Side-chain changes in a nanobody designed against a bacterial Hpt domain-containing protein

The starting design is a 114-residue nanobody that lies across helices of a bacterial Hpt domain-containing protein, using its framework and all three CDR loops. All structures and outcomes here are computed predictions, and none has been confirmed by experiment.

Target sequence: MDELHWNREFALDQSGNDEEMLKELLELFHSSSGSDLERIKAAVAASDPEGLMQAAHSMKGAAASLGIEGVRSLAEELEKTGRQGGIAATADVARLDALLALAVSLDLR

Starting nanobody: QVQLVESGGGLVQAGGSLRLSCAASGSISGMFLTGWYRQAPGKQRELVAAIFNPDKKVYADSVKGRFTLSRDNAKNTVYLQMNSLKPEDTAVYYCNVFDDDPYWGQGTQVTVSS

In silico complex, binder last:
């Protein structure tokens, strides 16, 4: 949880101060970020920096919209890497995967 | 900077319909959360409907089945079709888009008379 740096107050405000809406948005985040993670892995496997940039950008935005700073920050790093023509290191993808696994529990908080 | 202009509000009888429009001064296709909030006097702002990146929609329970959110990326416009309006839908409706920062419209008044 410390690695996530989740700003719950911001996320609740984004949900219109509605705990059920916040839960729904978090569920959409999990689905969206899971899809983006698979796109990131595929881009790395194909040596596709543009695909990396685009998938990381999408994940960054989903995380930013709900104050999930740890995911937002790492996704931003990967977006910059892809924009510069690079490919994410295996360790960074594994870190992102681990952060997303931790984020699954945000619905329970 | 993105500027948002809402239109389509007004006075309507209960059971009626309104369509709100939100015209953006720039592209909204890359925005991470796009939608409508509303605030009635003396109440907190609530999220009515939003498109969550890339194309998932959420609706407040109170409006499900009655309101439909849509986005026309070619026109940089977001719409809220409001059917079967009730007096409790009376509020100022605000368009919002979010990328790294929120952008808000000035609001449009919707008043539903019984």
């Amino acid at each position: 949880m410390d690695e996530l740096h989740w700003n719950r107050e911001f996320a609740l405000d984004q949900s219109g101060n509605d705990e059920e809406m916040l839960k729904e948005l978090l569920e959409l985040f999990h689905s969206s970020s899971g899809s983006d993670l698979e796109r990131i892995k595929a881009a790395v496997a194909a040596s596709d920096p543009e695909g990396l940039m685009q998938a990381a950008h999408s994940m960054k935005g989903a995380a930013a919209s709900l104050g999930i700073e740890g995911v937002r920050s790492l996704a931003e790093e990967l977006e910059k890497t892809g924009r510069q023509g690079g490919i994410a290191a295996t360790a960074d993808v594994a870190r992102l995967d681990a952060l997303l696994a931790l984020a699954v529990s945000l619905d329970l908080r | 900077q993105v500027q948002l202009v809402e239109s389509g509000g007004g006075l309507v009888q209960a059971g009626g319909s309104l369509r709100l429009s939100c015209a953006a001064s720039g592209s909204i296709s890359g925005m991470f959360l796009t939608g409508w909030y509303r605030q009635a006097p003396g109440k907190q702002r609530e999220l009515v409907a939003a498109i969550f990146n890339p194309d998932k929609k959420v609706y407040a329970d109170s409006v499900k089945g009655r309101f439909t959110l849509s986005r026309d990326n070619a026109k940089n416009t977001v719409y809220l079709q409001m059917n079967s309006l009730k007096p409790e839908d009376t509020a100022v409706y605000y368009c919002n888009v979010f990328d790294d920062d929120p952008y808000w419209g000035q609001g449009t008044q919707v008043t539903v008379s019984s």

Numbering runs sequentially along each chain and follows no antibody scheme. Phe32 in CDR1 rests on target His57 and Gly61. Phe52 in CDR2 sits among target Leu28, Phe29, Ala62 and Leu66, while Phe98 in CDR3 covers target Phe10, Ala64 and Ser65. From the framework, Tyr37 hydrogen-bonds to the backbone of target Gln14, Leu47 meets target Ser15 and Met21, and Arg45 and Lys64 form salt bridges with target Asp13 and Glu24, respectively. Each variant is built on and compared with the current lead, initially this design.

The first variant has aspartate in place of Phe32 and tryptophan in place of Phe52, and predicted affinity falls sharply. Asp32 loses hold of target His57 and Gly61, while Trp52 keeps most of the old hydrophobic patch but leaves target Ala62. Either the lost ring or the bulkier one could be responsible.

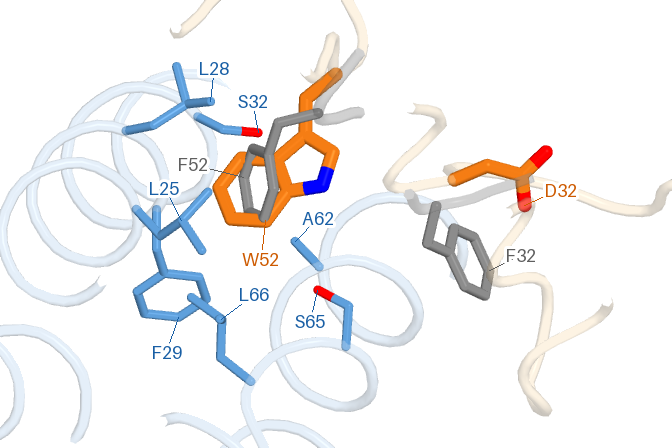
Tryptophan in place of Phe52 and aspartate in place of Phe32, with old side chains gray, new ones orange, and target residues including Leu28, Phe29 and Leu66 blue. In every panel, a dashed line is a polar contact in that particular model; some don't hold up in repeat predictions, and the text doesn't count them.

Tyrosine in place of Phe52, on its own, gives a poorer predicted binder. The new residue hydrogen-bonds to the backbone of target Ala62 but no longer reaches Leu66. The bond apparently does not repay the cost of fitting a hydroxyl into a largely nonpolar site.

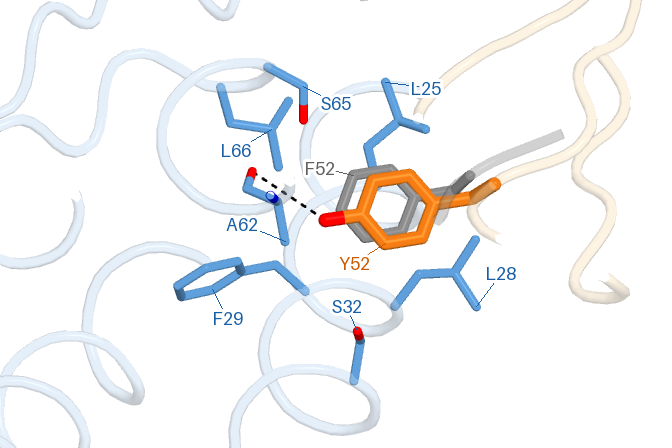
Tyrosine in place of Phe52, with target Leu28, Phe29, Ala62 and Leu66.

With serine in place of Gly30 in CDR1 and leucine in place of Phe52, predicted affinity falls. Ser30 only grazes target His57, and the smaller Leu52 gives up target Leu66. Less complete filling of the patch is a plausible cause, though this variant cannot separate the changes.

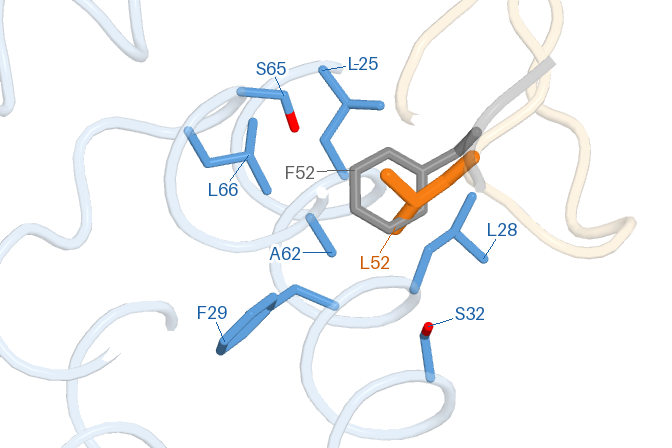
Leucine in place of Phe52, with target Leu28, Phe29, Ala62 and Leu66.

Glutamate in place of both Phe98 and Asp100 in CDR3 makes a much poorer predicted binder. Glu98 trades the ring's contacts with target Phe10, Ala64 and Ser65 for a hydrogen bond to Gln14. Glu100 gains a salt bridge with target Lys60 but also approaches the like charge of target Glu76. The polar gains seem too small to offset the lost packing and possible repulsion.

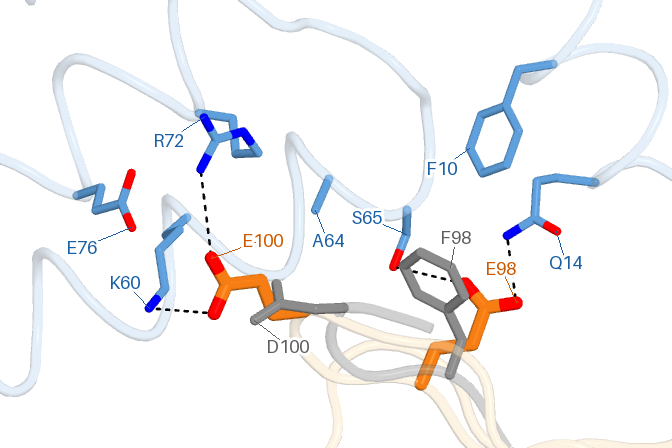
Glutamate in place of Phe98 and Asp100, with target Phe10, Gln14, Lys60 and Glu76.

Tyrosine in place of Phe52 together with valine in place of Phe98 lowers predicted affinity steeply. Tyr52 again exchanges target Leu66 for a bond to the Ala62 backbone, and Val98 retains only target Ser65. The drop exceeds that for tyrosine alone, which suggests an added cost from uncovering target Phe10 and Ala64.

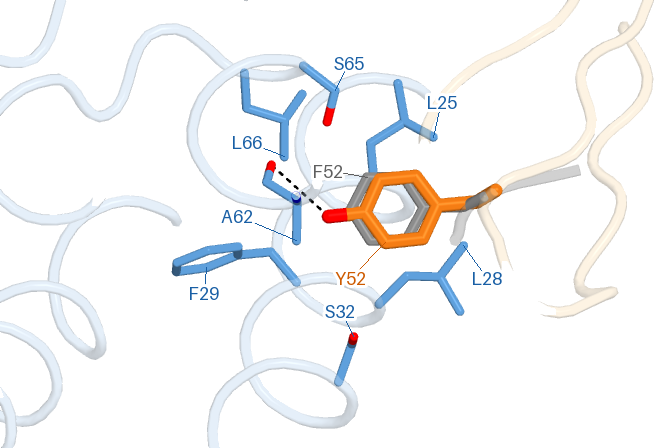
Tyrosine in place of Phe52, shown with target Phe29, Ala62 and Leu66.

A variant with tyrosine in place of Phe32 and phenylalanine in place of Asn53 in CDR2 is a poorer predicted binder. Tyr32 stays on target His57 and Gly61 and adds hydrogen bonding to the side chain and backbone of His57. Phe53, like the asparagine, merely skims target Ser32 and Ser58. These contacts do not explain the decline.

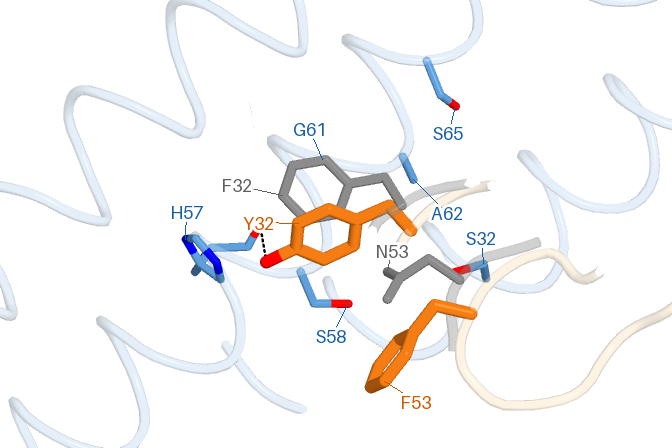
Tyrosine in place of Phe32 and phenylalanine in place of Asn53, with target Ser32, His57, Ser58 and Gly61.

Leucine in place of Phe52, paired with serine in place of Asp99 in CDR3, leaves predicted affinity about level. Leu52 loses target Phe29 and Leu66 and picks up Ser32, while Ser99 drops a marginal contact with target Ala64. Elsewhere, the backbones of binder Ser29 and Leu33 form hydrogen bonds to target His57 and Ser65, respectively, which may compensate. Neither change is kept.

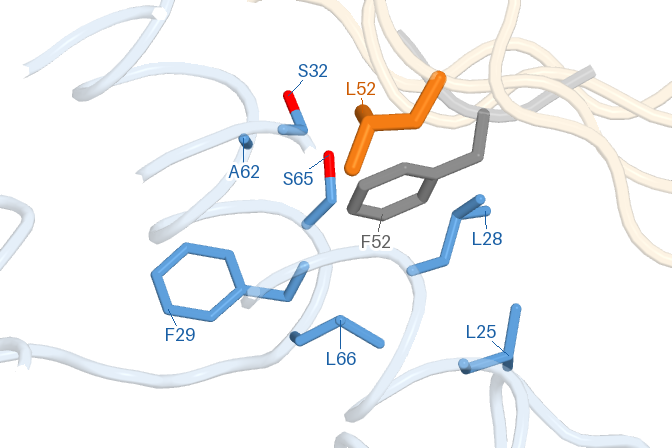
Leucine in place of Phe52, with target Leu28, Ser32 and Ala62.

With isoleucine in place of Phe98, predicted affinity falls. The branched side chain touches target Ser65 but misses Phe10 and Ala64, and the salt bridge from binder Lys64 to target Glu24 also disappears. Hydrophobic character alone seems insufficient here without the reach of the flat ring.

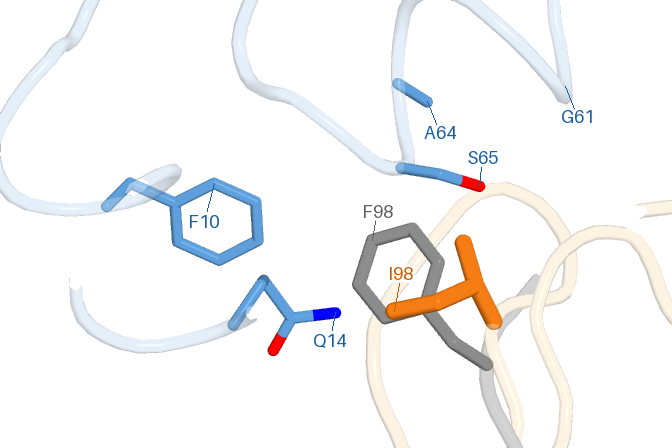
Isoleucine in place of Phe98, with target Phe10, Ala64 and Ser65.

Asparagine in place of Phe98 yields a far poorer predicted binder. It too keeps only target Ser65. The penalty is larger than with isoleucine, perhaps because a polar amide is less suited to the nonpolar surface of target Phe10 and Ala64.

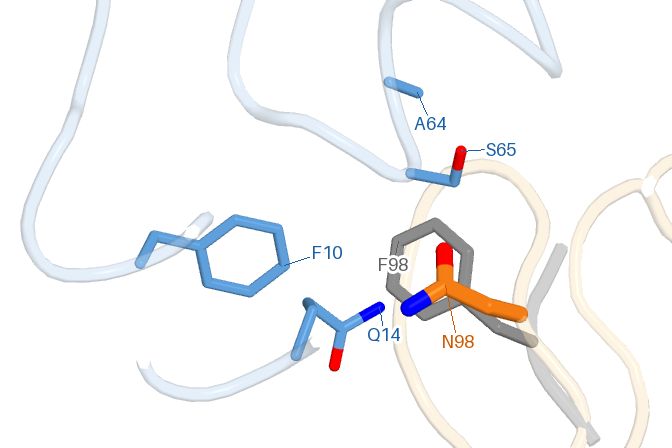
Asparagine in place of Phe98, with target Phe10, Gln14, Ala64 and Ser65.

When leucine in place of Phe52 is the only change, predicted affinity falls a long way. Leu52 lies against target Leu25 and Leu28, abandoning Phe29, Ala62 and Leu66, and a new hydrogen bond from binder Lys56 to target Ser31 evidently does not make up for it. The same leucine sits differently and fares better alongside Ser30 or Ser99, so its effect appears to depend on the other loops.

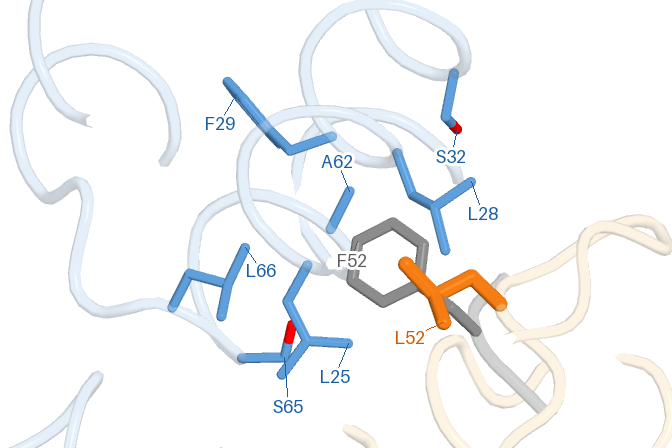
Leucine in place of Phe52, with target Leu25, Leu28, Phe29 and Leu66.

Asparagine in place of Asp100 makes little difference to predicted affinity. The aspartate only brushes target Lys60 and Ala64, and the amide is just as loosely placed near target His57, Lys60 and Gly61. The negative charge at this peripheral position seems dispensable, and the change is not retained.

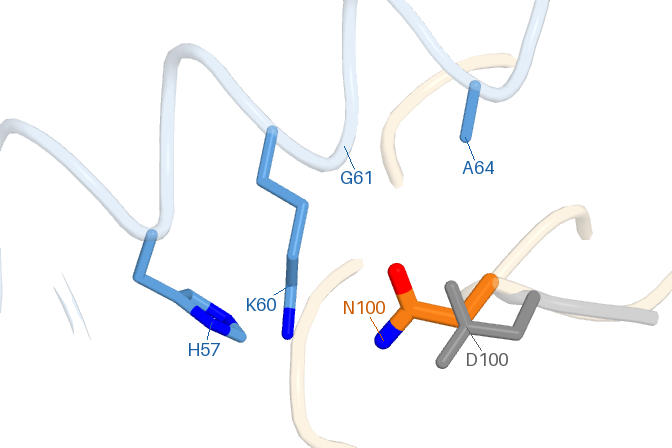
Asparagine in place of Asp100, with target His57, Lys60, Gly61 and Ala64.

Combining arginine in place of Gly30 with tyrosine in place of Phe52 produces a poorer predicted binder. Neither glycine nor arginine settles against the target. Tyr52 touches target Ser32 and bonds to the Ala62 backbone but again lacks Leu66, and binder Leu47 slips off target Ser15. The result resembles that of tyrosine alone, suggesting that the arginine adds little.

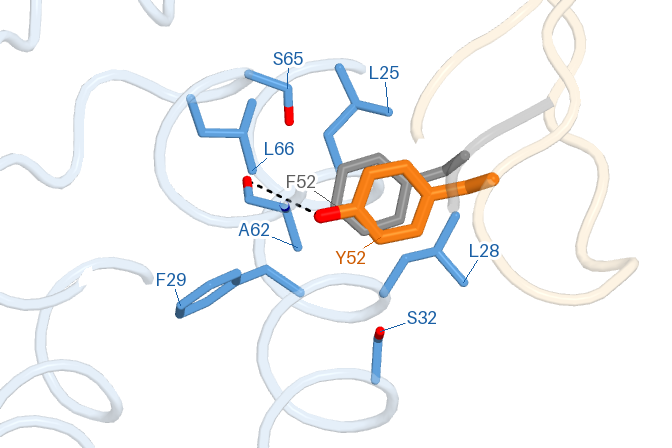
Tyrosine in place of Phe52, with target Leu28, Ser32, Ala62 and Leu66.

With asparagine in place of Pro102 in CDR3, predicted affinity rises. Proline makes no lasting contact, whereas the amide hydrogen-bonds to target Gln14, the residue already held by binder Tyr37. The backbone of binder Ser29 also bonds to target His57, although binder Phe98 loses target Phe10. The gain may come from the new bonding, from freeing the loop of proline's constraint, or both. This variant becomes the current lead.

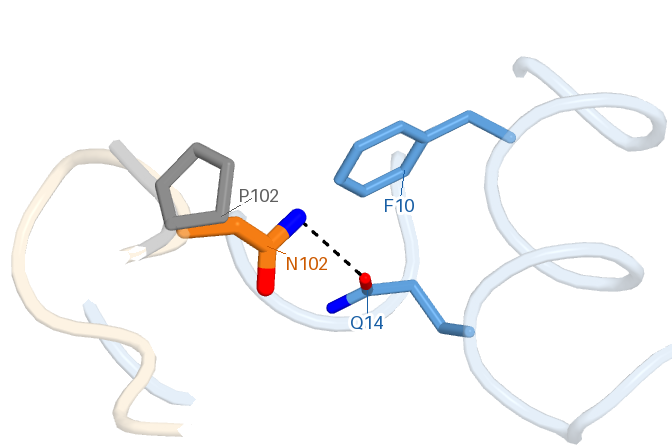
Asparagine in place of Pro102, with target Phe10 and Gln14.

On this background, leucine in place of Phe52 lowers predicted affinity. The current lead's ring spans target Leu28, Phe29, Ser32, Ala62 and Leu66, and leucine relinquishes Ser32 and Leu66. Binder Phe32 also leaves target Ser58, and the salt bridge from binder Arg45 to target Asp13 breaks. Leucine again seems an incomplete substitute for the ring.

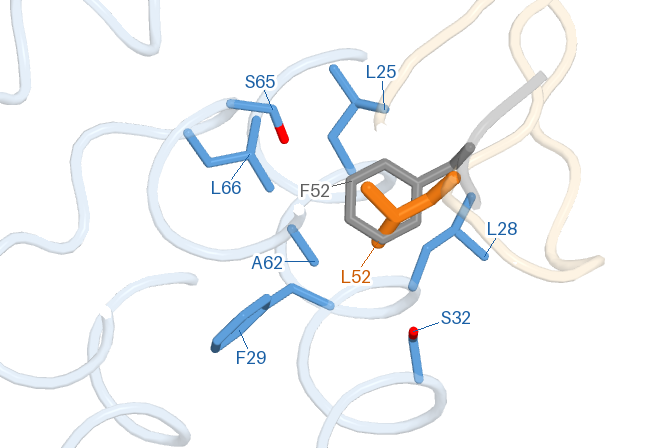
Leucine in place of Phe52, with target Phe29, Ser32, Ala62 and Leu66.

Glutamate in place of Phe52 and phenylalanine in place of Lys56, both in CDR2, give a better predicted binder. Glu52 stays against target Leu28, Ser32 and Ala62 but loses Phe29 and Leu66. Where the lysine meets only target Leu28, Phe56 extends along the helix over Leu28, Ser31, Ser32 and Ser35. Binder Leu33 and Leu47 take over from Val58 on target Leu25, Leu33 also reaches target Ser65, and binder Arg45 loses its salt bridge. The new ring's broad footprint plausibly outweighs the losses, but neither change is tested alone. Both join Asn102 in the current lead.

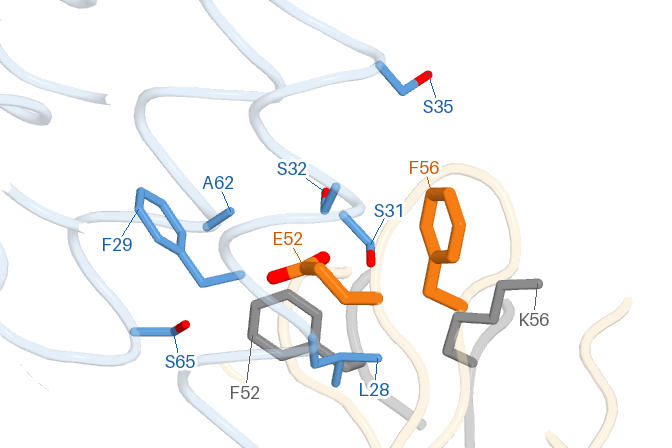
Glutamate in place of Phe52 and phenylalanine in place of Lys56, with target Leu28, Ser31, Ser32, Ser35 and Ala62.

With tyrosine in place of Phe56 and tryptophan in place of Phe98, predicted affinity falls. Tyr56 no longer reaches target Ser35, and Trp98 keeps target Ala64 and Ser65 without Phe10. Both larger rings apparently fit less closely than phenylalanine, though the share of each in the decline is unknown.

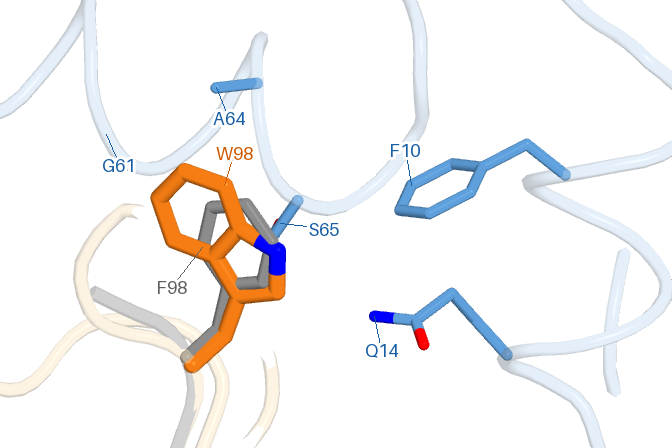
Tryptophan in place of Phe98, with target Phe10, Ala64 and Ser65.

Serine in place of Asn53 makes a much poorer predicted binder. In the current lead, the backbone of Asn53 hydrogen-bonds to target Ser32, whereas the serine stays clear of the target. Binder Glu52 also loses target Ser32, and binder Phe98 loses target Phe10. Because the missing bond comes from the main chain, the asparagine side chain may act indirectly, by holding CDR2 in shape.

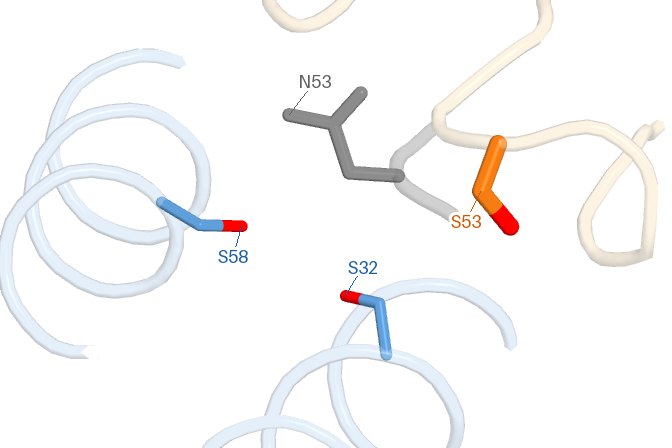
Serine in place of Asn53, with target Ser32 and Ser58.

Methionine in place of Glu52 leaves predicted affinity essentially unchanged. It keeps the glutamate's contacts and recovers target Phe29 and Leu66. Binder Asn53 gains a hydrogen bond to the backbone of target Ser58, while binder Leu33 loses target Leu25. Refilling the hydrophobic patch seems to bring no net benefit with Phe56 present, and the current lead keeps its glutamate.

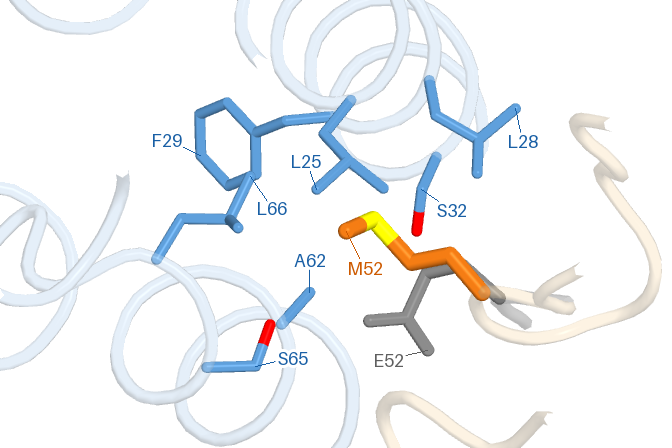
Methionine in place of Glu52, with target Leu28, Phe29, Ser32, Ala62 and Leu66.

The best design overall carries glutamate in place of Phe52, phenylalanine in place of Lys56 and asparagine in place of Pro102. It is a far better predicted binder than the starting nanobody.

Final nanobody: QVQLVESGGGLVQAGGSLRLSCAASGSISGMFLTGWYRQAPGKQRELVAAIENPDFKVYADSVKGRFTLSRDNAKNTVYLQMNSLKPEDTAVYYCNVFDDDNYWGQGTQVTVSS

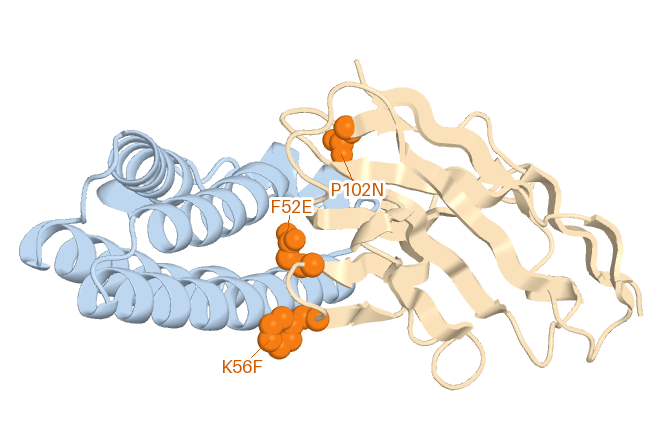
The whole final complex, with the target pale blue, the binder pale orange, and the changed side chains Glu52, Phe56 and Asn102 as orange spheres.

Against this target, the predictions favor phenylalanine rings laid on the helices, supported by hydrogen bonds. Binder position 98 prefers phenylalanine over target Phe10, Ala64 and Ser65, and every variant with an aliphatic, polar, acidic or larger residue there has lower predicted affinity. Phenylalanine at binder position 56, along the target helix from Leu28 to Ser35, is favored in combination with glutamate or methionine at 52. While position 56 is lysine, phenylalanine is the best-supported choice at 52, ahead of tyrosine or leucine.

The predictions also favor asparagine at binder position 102, bonding to target Gln14, and asparagine over serine at 53, beside target Ser32. Binder Phe32 is best left on target His57 and Gly61, although its replacements appear only alongside other changes. Framework Tyr37, Leu47 and Lys64 remain in the interface but are untested, and positions 30 and 100 offer no evident gain over the lead. The main thing to avoid is giving up a ring's close packing merely to add a hydrogen bond.